Side chains at the interface of a minibinder and IscR

The surface we are looking at belongs to IscR, the iron-sulfur cluster assembly transcription factor, here from Acidithiobacillaceae. It is mostly helical, with leucines and aromatic rings lying among charged side chains. A minibinder of 68 residues covered it with two helices.

The target sequence: MKLTTKGRYAVTAMLDLALNQRGGVVTVADISQRQQISVAYLEQLFGRLRRFGLVESVRGPGGGYRLAMPDSEIPLTRIVEAVNESISTTQCGGDPHLCCKGDGQQCLTHDLWEELGNRIAEFLGGITLGQLVQKQLHKELMQAAPIAMTDKTPLRETHDTA

The starting binder: SNEDIRQLRALLELLREHRAFRKDFLKMMKELVSEKDYRRADRILDDVEDFILDKIDEQIEKIRRAAQ

Modelled complex:
């Protein structure tokens, strides 16, 4: 039982896009280089993300993607759903007839897999891409204010953004 | 019965897979979410593991009773 590779890479790619678009677009090649995900795989993910309405493509040389809506309006479950059929953790694919018994009786593991999937979906549904962006920006801000001075006074004035 | 033993094997495999998922998921969450949300994820996955362990214990007892 795993969160699928598609789901993990989709969240990573969307986070990279949100952090780097800055009013423009981000190319799949740049995300590929930063995140070490193949261009072919990212194109597959972004095709689904676009069809689900989470990103917009921009045509032409140097084209890329941008978010289709504010990151604060994108729950992580939307991202996972766009690239997966379901957050199903059952080995049976959610069909109790295909489970351990084969006679239509629900096997003991079906309910457990389904409960795990429901709890993970609920947890992820309470977290937005914007929250991940905010945490990452805060982390980068703390790293960009190095302890180059003899005290803890920040090197910069109070700026709202980088 | 053979079916009861097959179900126990499925539960043990589920436990193994849940522990692997828990490790990977919590590692990812620690990097991405707040400390509060990380602790909530940890509690959720711990509760699920306990539920799986309870079901394993029930299945073992079922097999032991059928062997008597």
């Amino acid at each position: 039982m795993k969160l699928t590779t598609k789901g993990r890479y989709a969240v990573t790619a969307m986070l990279d896009l949100a952090l780097n678009q800055r009013g423009g677009v981000v190319t799949v090649a740049d995300i590929s280089q930063r995140q070490q995900i193949s261009v072919a795989y990212l194109e597959q993910l972004f095709g689904r993300l676009r069809r689900f309405g989470l990103v917009e493509s921009v045509r032409g040389p140097g084209g890329g993607y941008r978010l289709a809506m504010p990151d604060s309006e994108i729950p992580l479950t939307r991202i996972v759903e766009a690239v997966n059929e379901s957050i199903s953790t059952t080995q049976c694919g959610g069909d109790p007839h295909l489970c351990c018994k084969g006679d239509g009786q629900q096997c003991l593991t079906h309910d457990l897999w389904e409960e795990l999937g429901n709890r993970i979906a609920e947890f992820l549904g309470g977290i937005t891409l914007g929250q991940l962006v905010q945490k990452q920006l805060h982390k980068e801000l703390m790293q960009a204010a190095p302890i180059a001075m003899t005290d803890k006074t920040p090197l910069r004035e109070t700026h709202d953004t980088a | 019965s053979n079916e009861d033993i097959r179900q126990l094997r499925a539960l043990l495999e589920l436990l193994r897979e849940h522990r692997a998922f828990r490790k990977d998921f919590l590692k990812m969450m620690k990097e991405l979410v707040s400390e509060k949300d990380y602790r909530r994820a940890d509690r959720i996955l711990d509760d699920v593991e306990d539920f799986i362990l309870d079901k394993i214990d029930e299945q073992i007892e079922k097999i032991r009773r059928a062997a008597q």

All the structures and binding effects you will meet here were predicted by computation, and none was measured. Each candidate was made from the running best, initially the starting binder, and compared with it.

1. R6W/E17D/F25S against the running best gave a large predicted advantage to the running best. On the binder's first helix, Arg6 had made no lasting contact, Glu17 had hydrogen-bonded to target Gln91 and touched Trp113, and Phe25 had rested against target Ile120, Phe123 and Leu124. The candidate could not be placed reliably on IscR. Trading that ring for a small, polar serine was a plausible cause, although the substitutions were not tested separately.

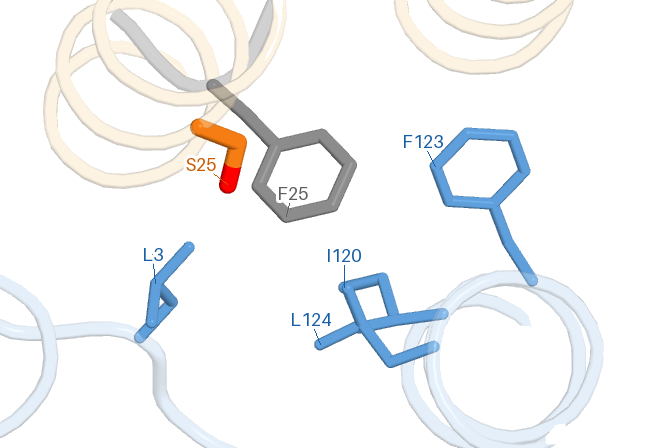
F25S near target Leu3, Ile120, Phe123 and Leu124, with the old side chain gray, the new one orange and target residues blue. Here and below, any dashes link polar atoms that lie close in one sampled model; the text counts only contacts that most of the models share.

2. Following Q59A, the binder was predicted to bind about as strongly as before. Gln59, on its second helix, had only grazed target Leu108, and alanine made no consistent contact. Binder Phe21 also lost touch with target Leu3. Apparently neither loss mattered much, and the starting design stayed in place.

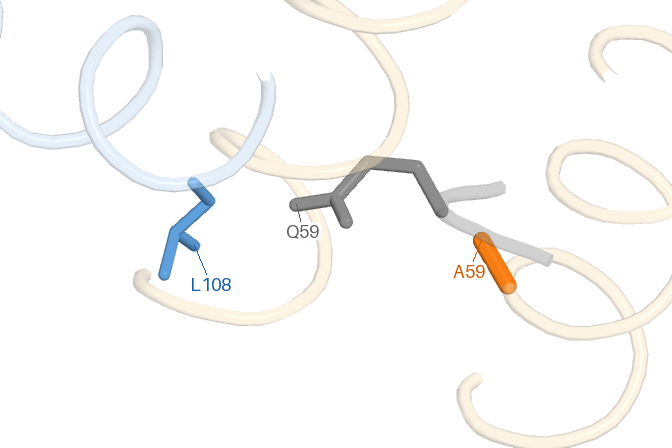
Q59A beside target Leu108.

3. Relative to the running best, L14M made a better predicted binder. The leucine, on the first helix, had sat against target Thr109, Leu112 and Trp113, and methionine met those same residues, so the contacts alone did not explain the gain. Perhaps a longer, more flexible hydrophobic chain fitted that surface more comfortably. Met14 was carried forward.

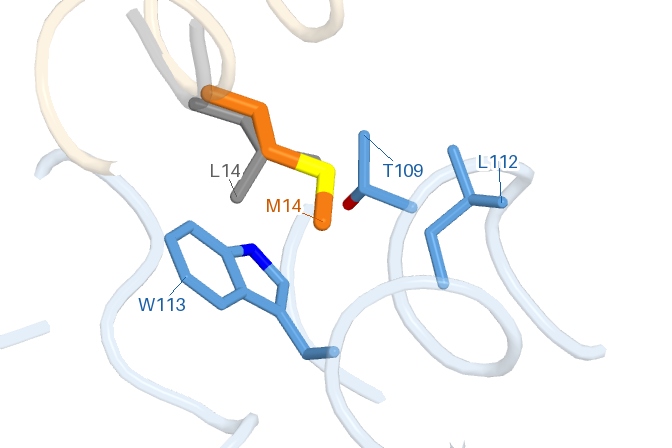
L14M with target Thr109, Leu112 and Trp113.

4. With R40Y set against the running best, predicted binding favored the running best by a wide margin. Arg40, on the binder's second helix, had lain against target Phe123; with tyrosine, no dependable bound arrangement emerged. You might expect one aromatic ring to welcome another, but a rigid ring may not have fitted where arginine's slender chain could bend.

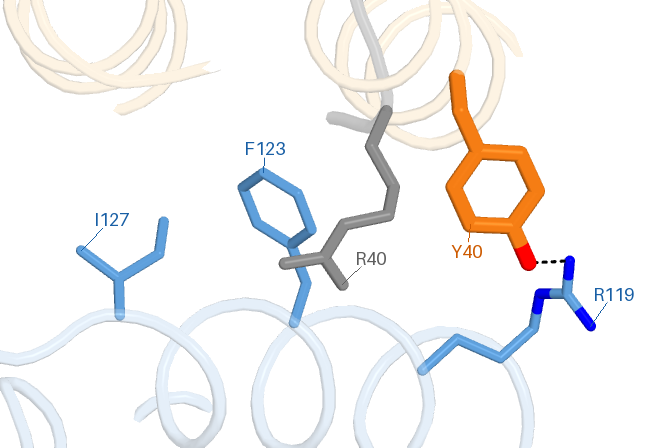
R40Y with target Arg119, Phe123 and Ile127.

5. After E17M, modelled binding was about as strong as before. In the running best, Glu17 on the first helix touched target Trp113, and methionine kept that contact while reaching Met1. Elsewhere, binder Phe21 gained target Thr4, but binder Leu11 and Met28 lost target Thr109 and Leu3, respectively. Gains and losses may have cancelled, and the substitution was not kept.

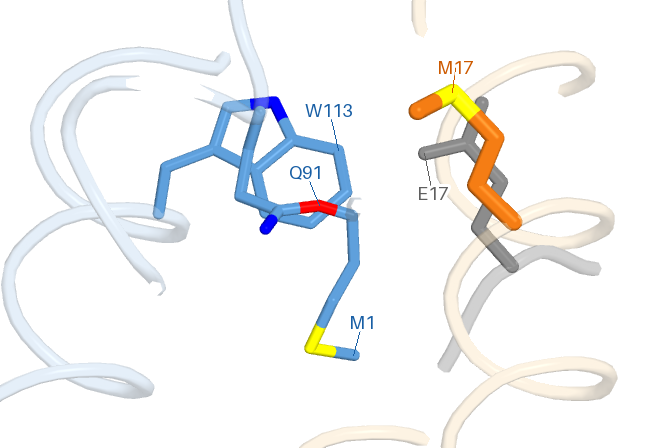
E17M with target Met1, Gln91 and Trp113.

6. Compared with the running best, M28V/L32Y/D47W made a far poorer predicted binder. Late in the first helix, Met28 had contacted target Leu3 and Arg8, and Leu32 had met target Leu132. Asp47, on the second helix, had just brushed target Arg119. Valine shortened one side chain while the rings added bulk that might have crowded the interface, but without a trustworthy complex I could not separate those effects.

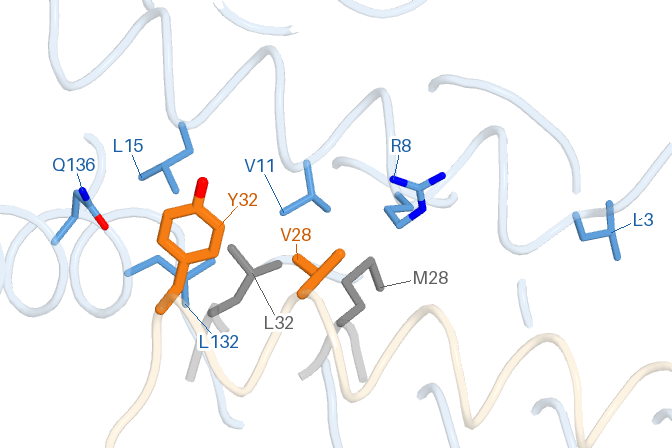
L32Y and M28V with target Leu3, Arg8, Val11, Leu15 and Leu132.

7. F51M versus the running best gave the predicted advantage to the candidate. Phe51, on the second helix, had leaned on target Leu112, whereas methionine lay against Glu115. One turn away, binder Asp47 gained a salt bridge to target Arg119. The slimmer side chain may have let the helix settle so that those charges could pair. Met51 joined Met14 in the running best.

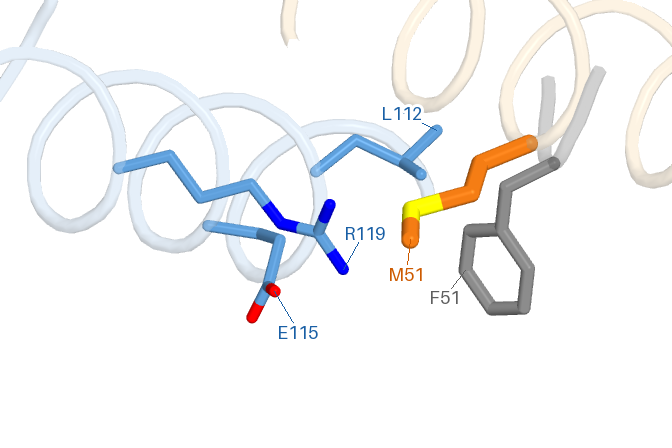
F51M with target Leu112, Glu115 and Arg119.

8. Following Q7V/M14I/H18F, the binder was expected to bind more weakly. Along its first helix, position 7 shifted from target Leu108 to Gln105, position 14 kept Thr109 and Trp113 but lost Leu112, and position 18 stayed on Leu116. Binder Leu11 also lost target Thr109, while binder Lys55 gained target Leu108. Isoleucine's shorter reach could have contributed, though any of the substitutions might have been responsible.

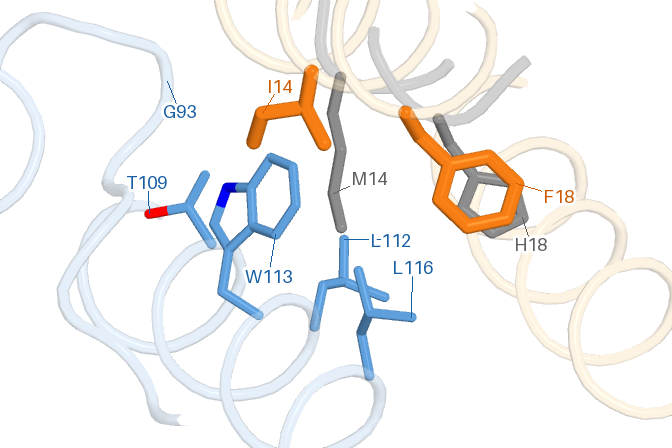
M14I and H18F with target Thr109, Leu112, Trp113 and Leu116.

9. Relative to the running best, L11Q/M29K/L45I made a much poorer binder in the prediction. On the first helix, Leu11 had covered target Leu108 and Thr109, and Met29 had touched target Phe123. Leu45, on the second, had skimmed target Leu116 and Ile120. The candidate's position on IscR was uncertain. I suspected the cost of putting an amide and a charge into largely hydrophobic contacts, but neither change was isolated.

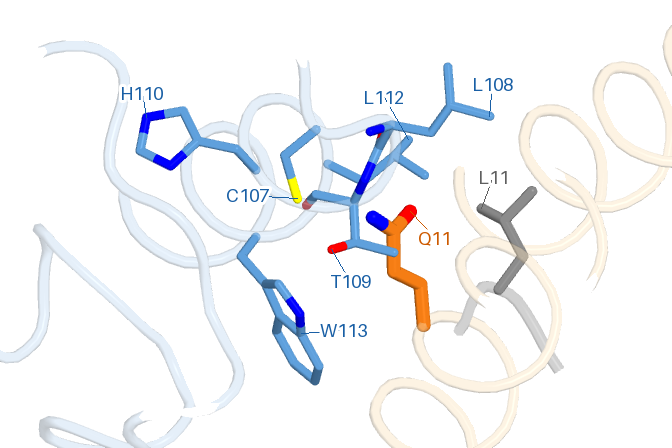
L11Q, with the candidate laid onto the earlier design's pose, near target Leu108, Thr109, Leu112 and Trp113.

10. R16P against the running best was a tie in predicted binding. Neither arginine nor proline at this first-helix position held a contact with the target. Proline usually strains a helix, so a tie here told us little about the binder's own stability. Arg16 stayed.

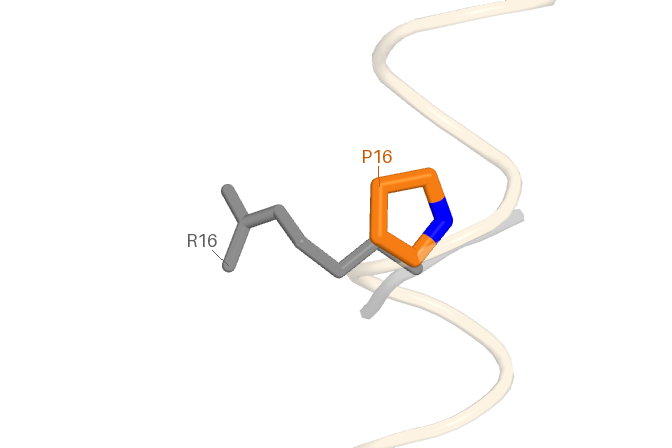
R16P, with no target residue close enough to be drawn.

11. After I44E, the binder was computed to hold the target about as strongly as before. Ile44, on the second helix, had nestled against target Arg119 and Phe123. Glutamate gave up that packing for a salt bridge with Arg119, and binder Gln59 picked up target Leu108. The charge pair seemed to compensate for the lost hydrophobic contact, and the running best was unchanged.

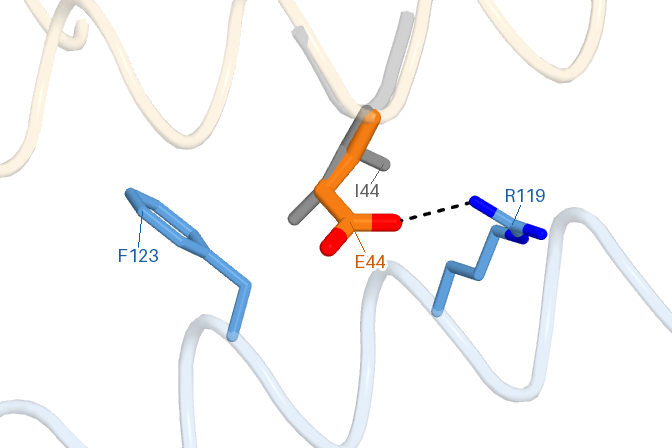
I44E with target Arg119 and Phe123.

12. Compared with the running best, A41Q made a far poorer predicted binder. Ala41, on the second helix, had sat directly against target Phe123, and the glutamine candidate yielded no convincing complex. When a methyl group already reaches the target, there is often little room to spare, so the longer, polar side chain probably could not be accommodated.

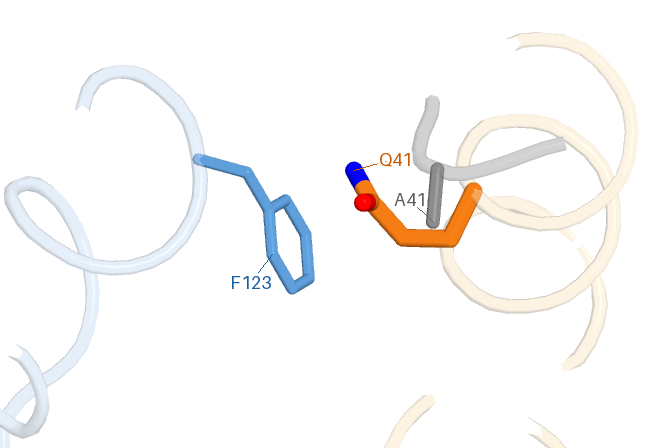
A41Q beside target Phe123.

13. M14V/F21N/R40I versus the running best left the predicted advantage with the running best. Valine at binder position 14 kept target Thr109 and Trp113 but lost Leu112, as isoleucine had. Position 21, also on the first helix, exchanged target Met1 and Ile120 for Lys2, while position 40 stayed on Phe123. Binder Ile52 gained target Leu112, and binder Leu11 lost target Thr109. Thinner hydrophobic packing along the first helix was a reasonable explanation, without singling out one substitution.

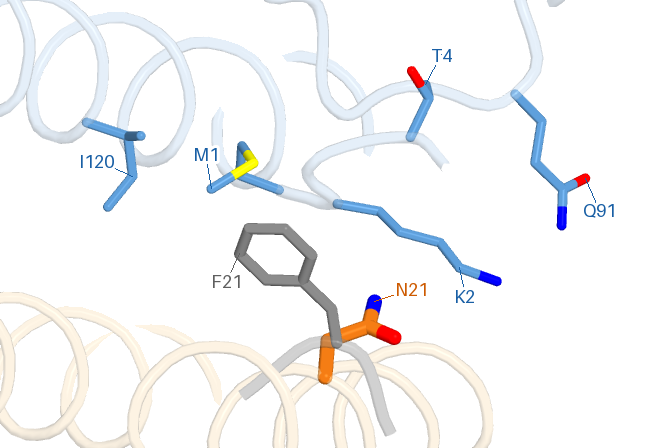
F21N with target Met1, Lys2 and Ile120.

14. Following M14F, predicted binding remained about as strong as before. The ring kept target Leu112 and Trp113 but let go of Thr109. Binder Ile52 gained target Leu112, while binder His18 lost target Leu116. This first-helix site seemed to have room for a larger hydrophobic group without rewarding it, and Met14 was retained.

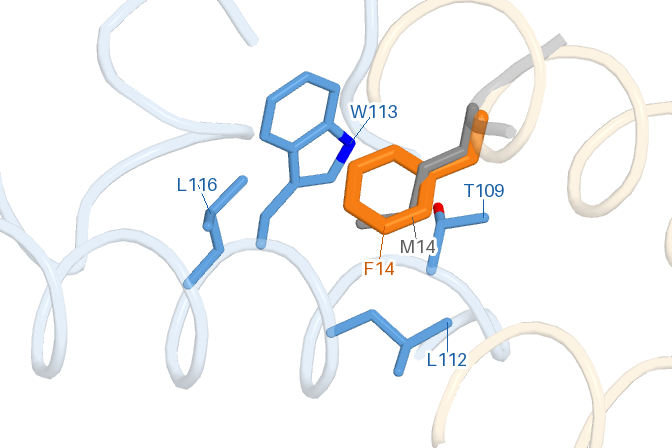
M14F with target Thr109, Leu112, Trp113 and Leu116.

15. Relative to the running best, K27E/M28F/K30R made a better predicted binder. Near the end of the first helix, Met28 had been touching only target Arg8, whereas phenylalanine spread across Leu3, Arg8 and Val11. Binder position 27 had no persistent contact either way, and position 30 went from a backbone hydrogen bond with target Lys135 to a glancing touch. The ring's broader packing was a likely contributor, though it was not tested alone. All three substitutions were carried forward.

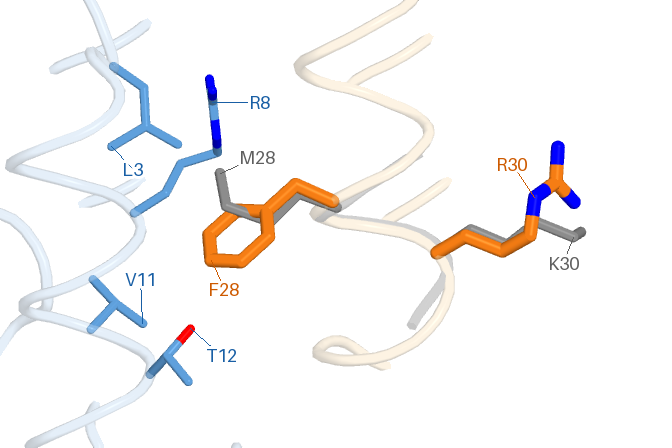
M28F and K30R with target Leu3, Arg8, Val11 and Thr12.

16. L11V against the running best came out level in modelled binding. Valine, on the first helix, still reached target Leu108 and Thr109, suggesting that a smaller hydrophobic side chain sufficed. Binder Met29 and Lys55 gained target Leu124 and Leu108, respectively, and binder Gln7 lost target Gln105. Leu11 stayed.

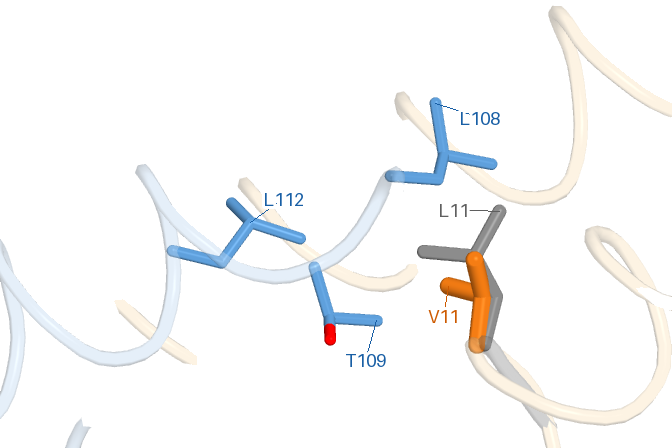
L11V with target Leu108, Thr109 and Leu112.

17. After L32I, the binder was expected to bind about as strongly as before. Both isomers, at the end of the first helix, met target Leu132, so the branching seemed unimportant. Binder Phe21 and Met29 gained target Lys2 and Leu124, respectively, while binder Gln7 lost target Gln105 and binder Glu31 lost its salt bridge to target Lys139. The substitution was not kept.

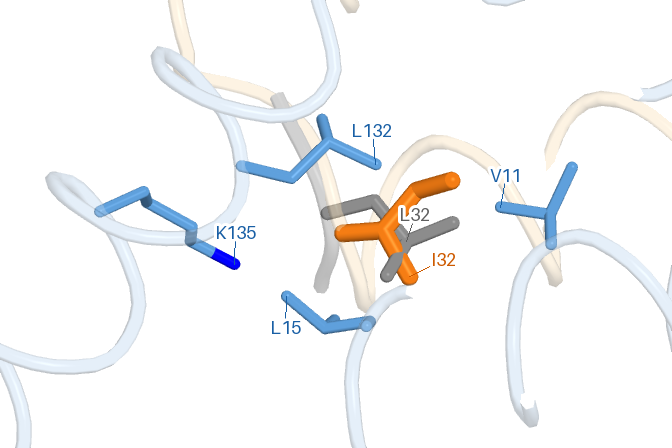
L32I with target Val11, Leu15, Leu132 and Lys135.

The best design overall was candidate 15, which carried L14M/K27E/M28F/K30R/F51M and was predicted to bind far better than the start.

Its sequence: SNEDIRQLRALLEMLREHRAFRKDFLEFMRELVSEKDYRRADRILDDVEDMILDKIDEQIEKIRRAAQ

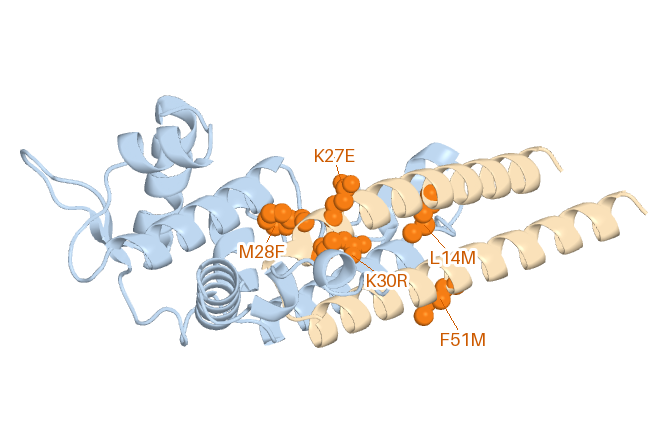
The whole final complex, with the target pale blue, the binder pale orange and side chains that differ from the start as orange spheres.

So what did this target want? Along the binder's first helix, the predictions favored a hydrophobic stripe. Position 11 accepted leucine or valine against target Leu108 and Thr109, and position 14 did best with methionine or phenylalanine reaching target Leu112 and Trp113. Binder Phe21 and Phe25 covered the patch around target Ile120, and binder Phe28 extended over target Leu3, Arg8 and Val11, although the evidence for those rings came from combined substitutions. Position 32 took leucine or isoleucine against target Leu132.

On the second helix, the predictions favored a small Ala41 and a flexible Arg40 against target Phe123, and methionine over phenylalanine at position 51. Target Arg119 offered a salt bridge to binder Asp47, or to a glutamate at 44 that served about as well as isoleucine. The clearest things to avoid were tyrosine at 40 and glutamine at 41, each very costly to predicted binding on its own. With less certainty, the predictions also argued against isoleucine or valine at 14, and against polar replacements at 11, 21, 25 and 29.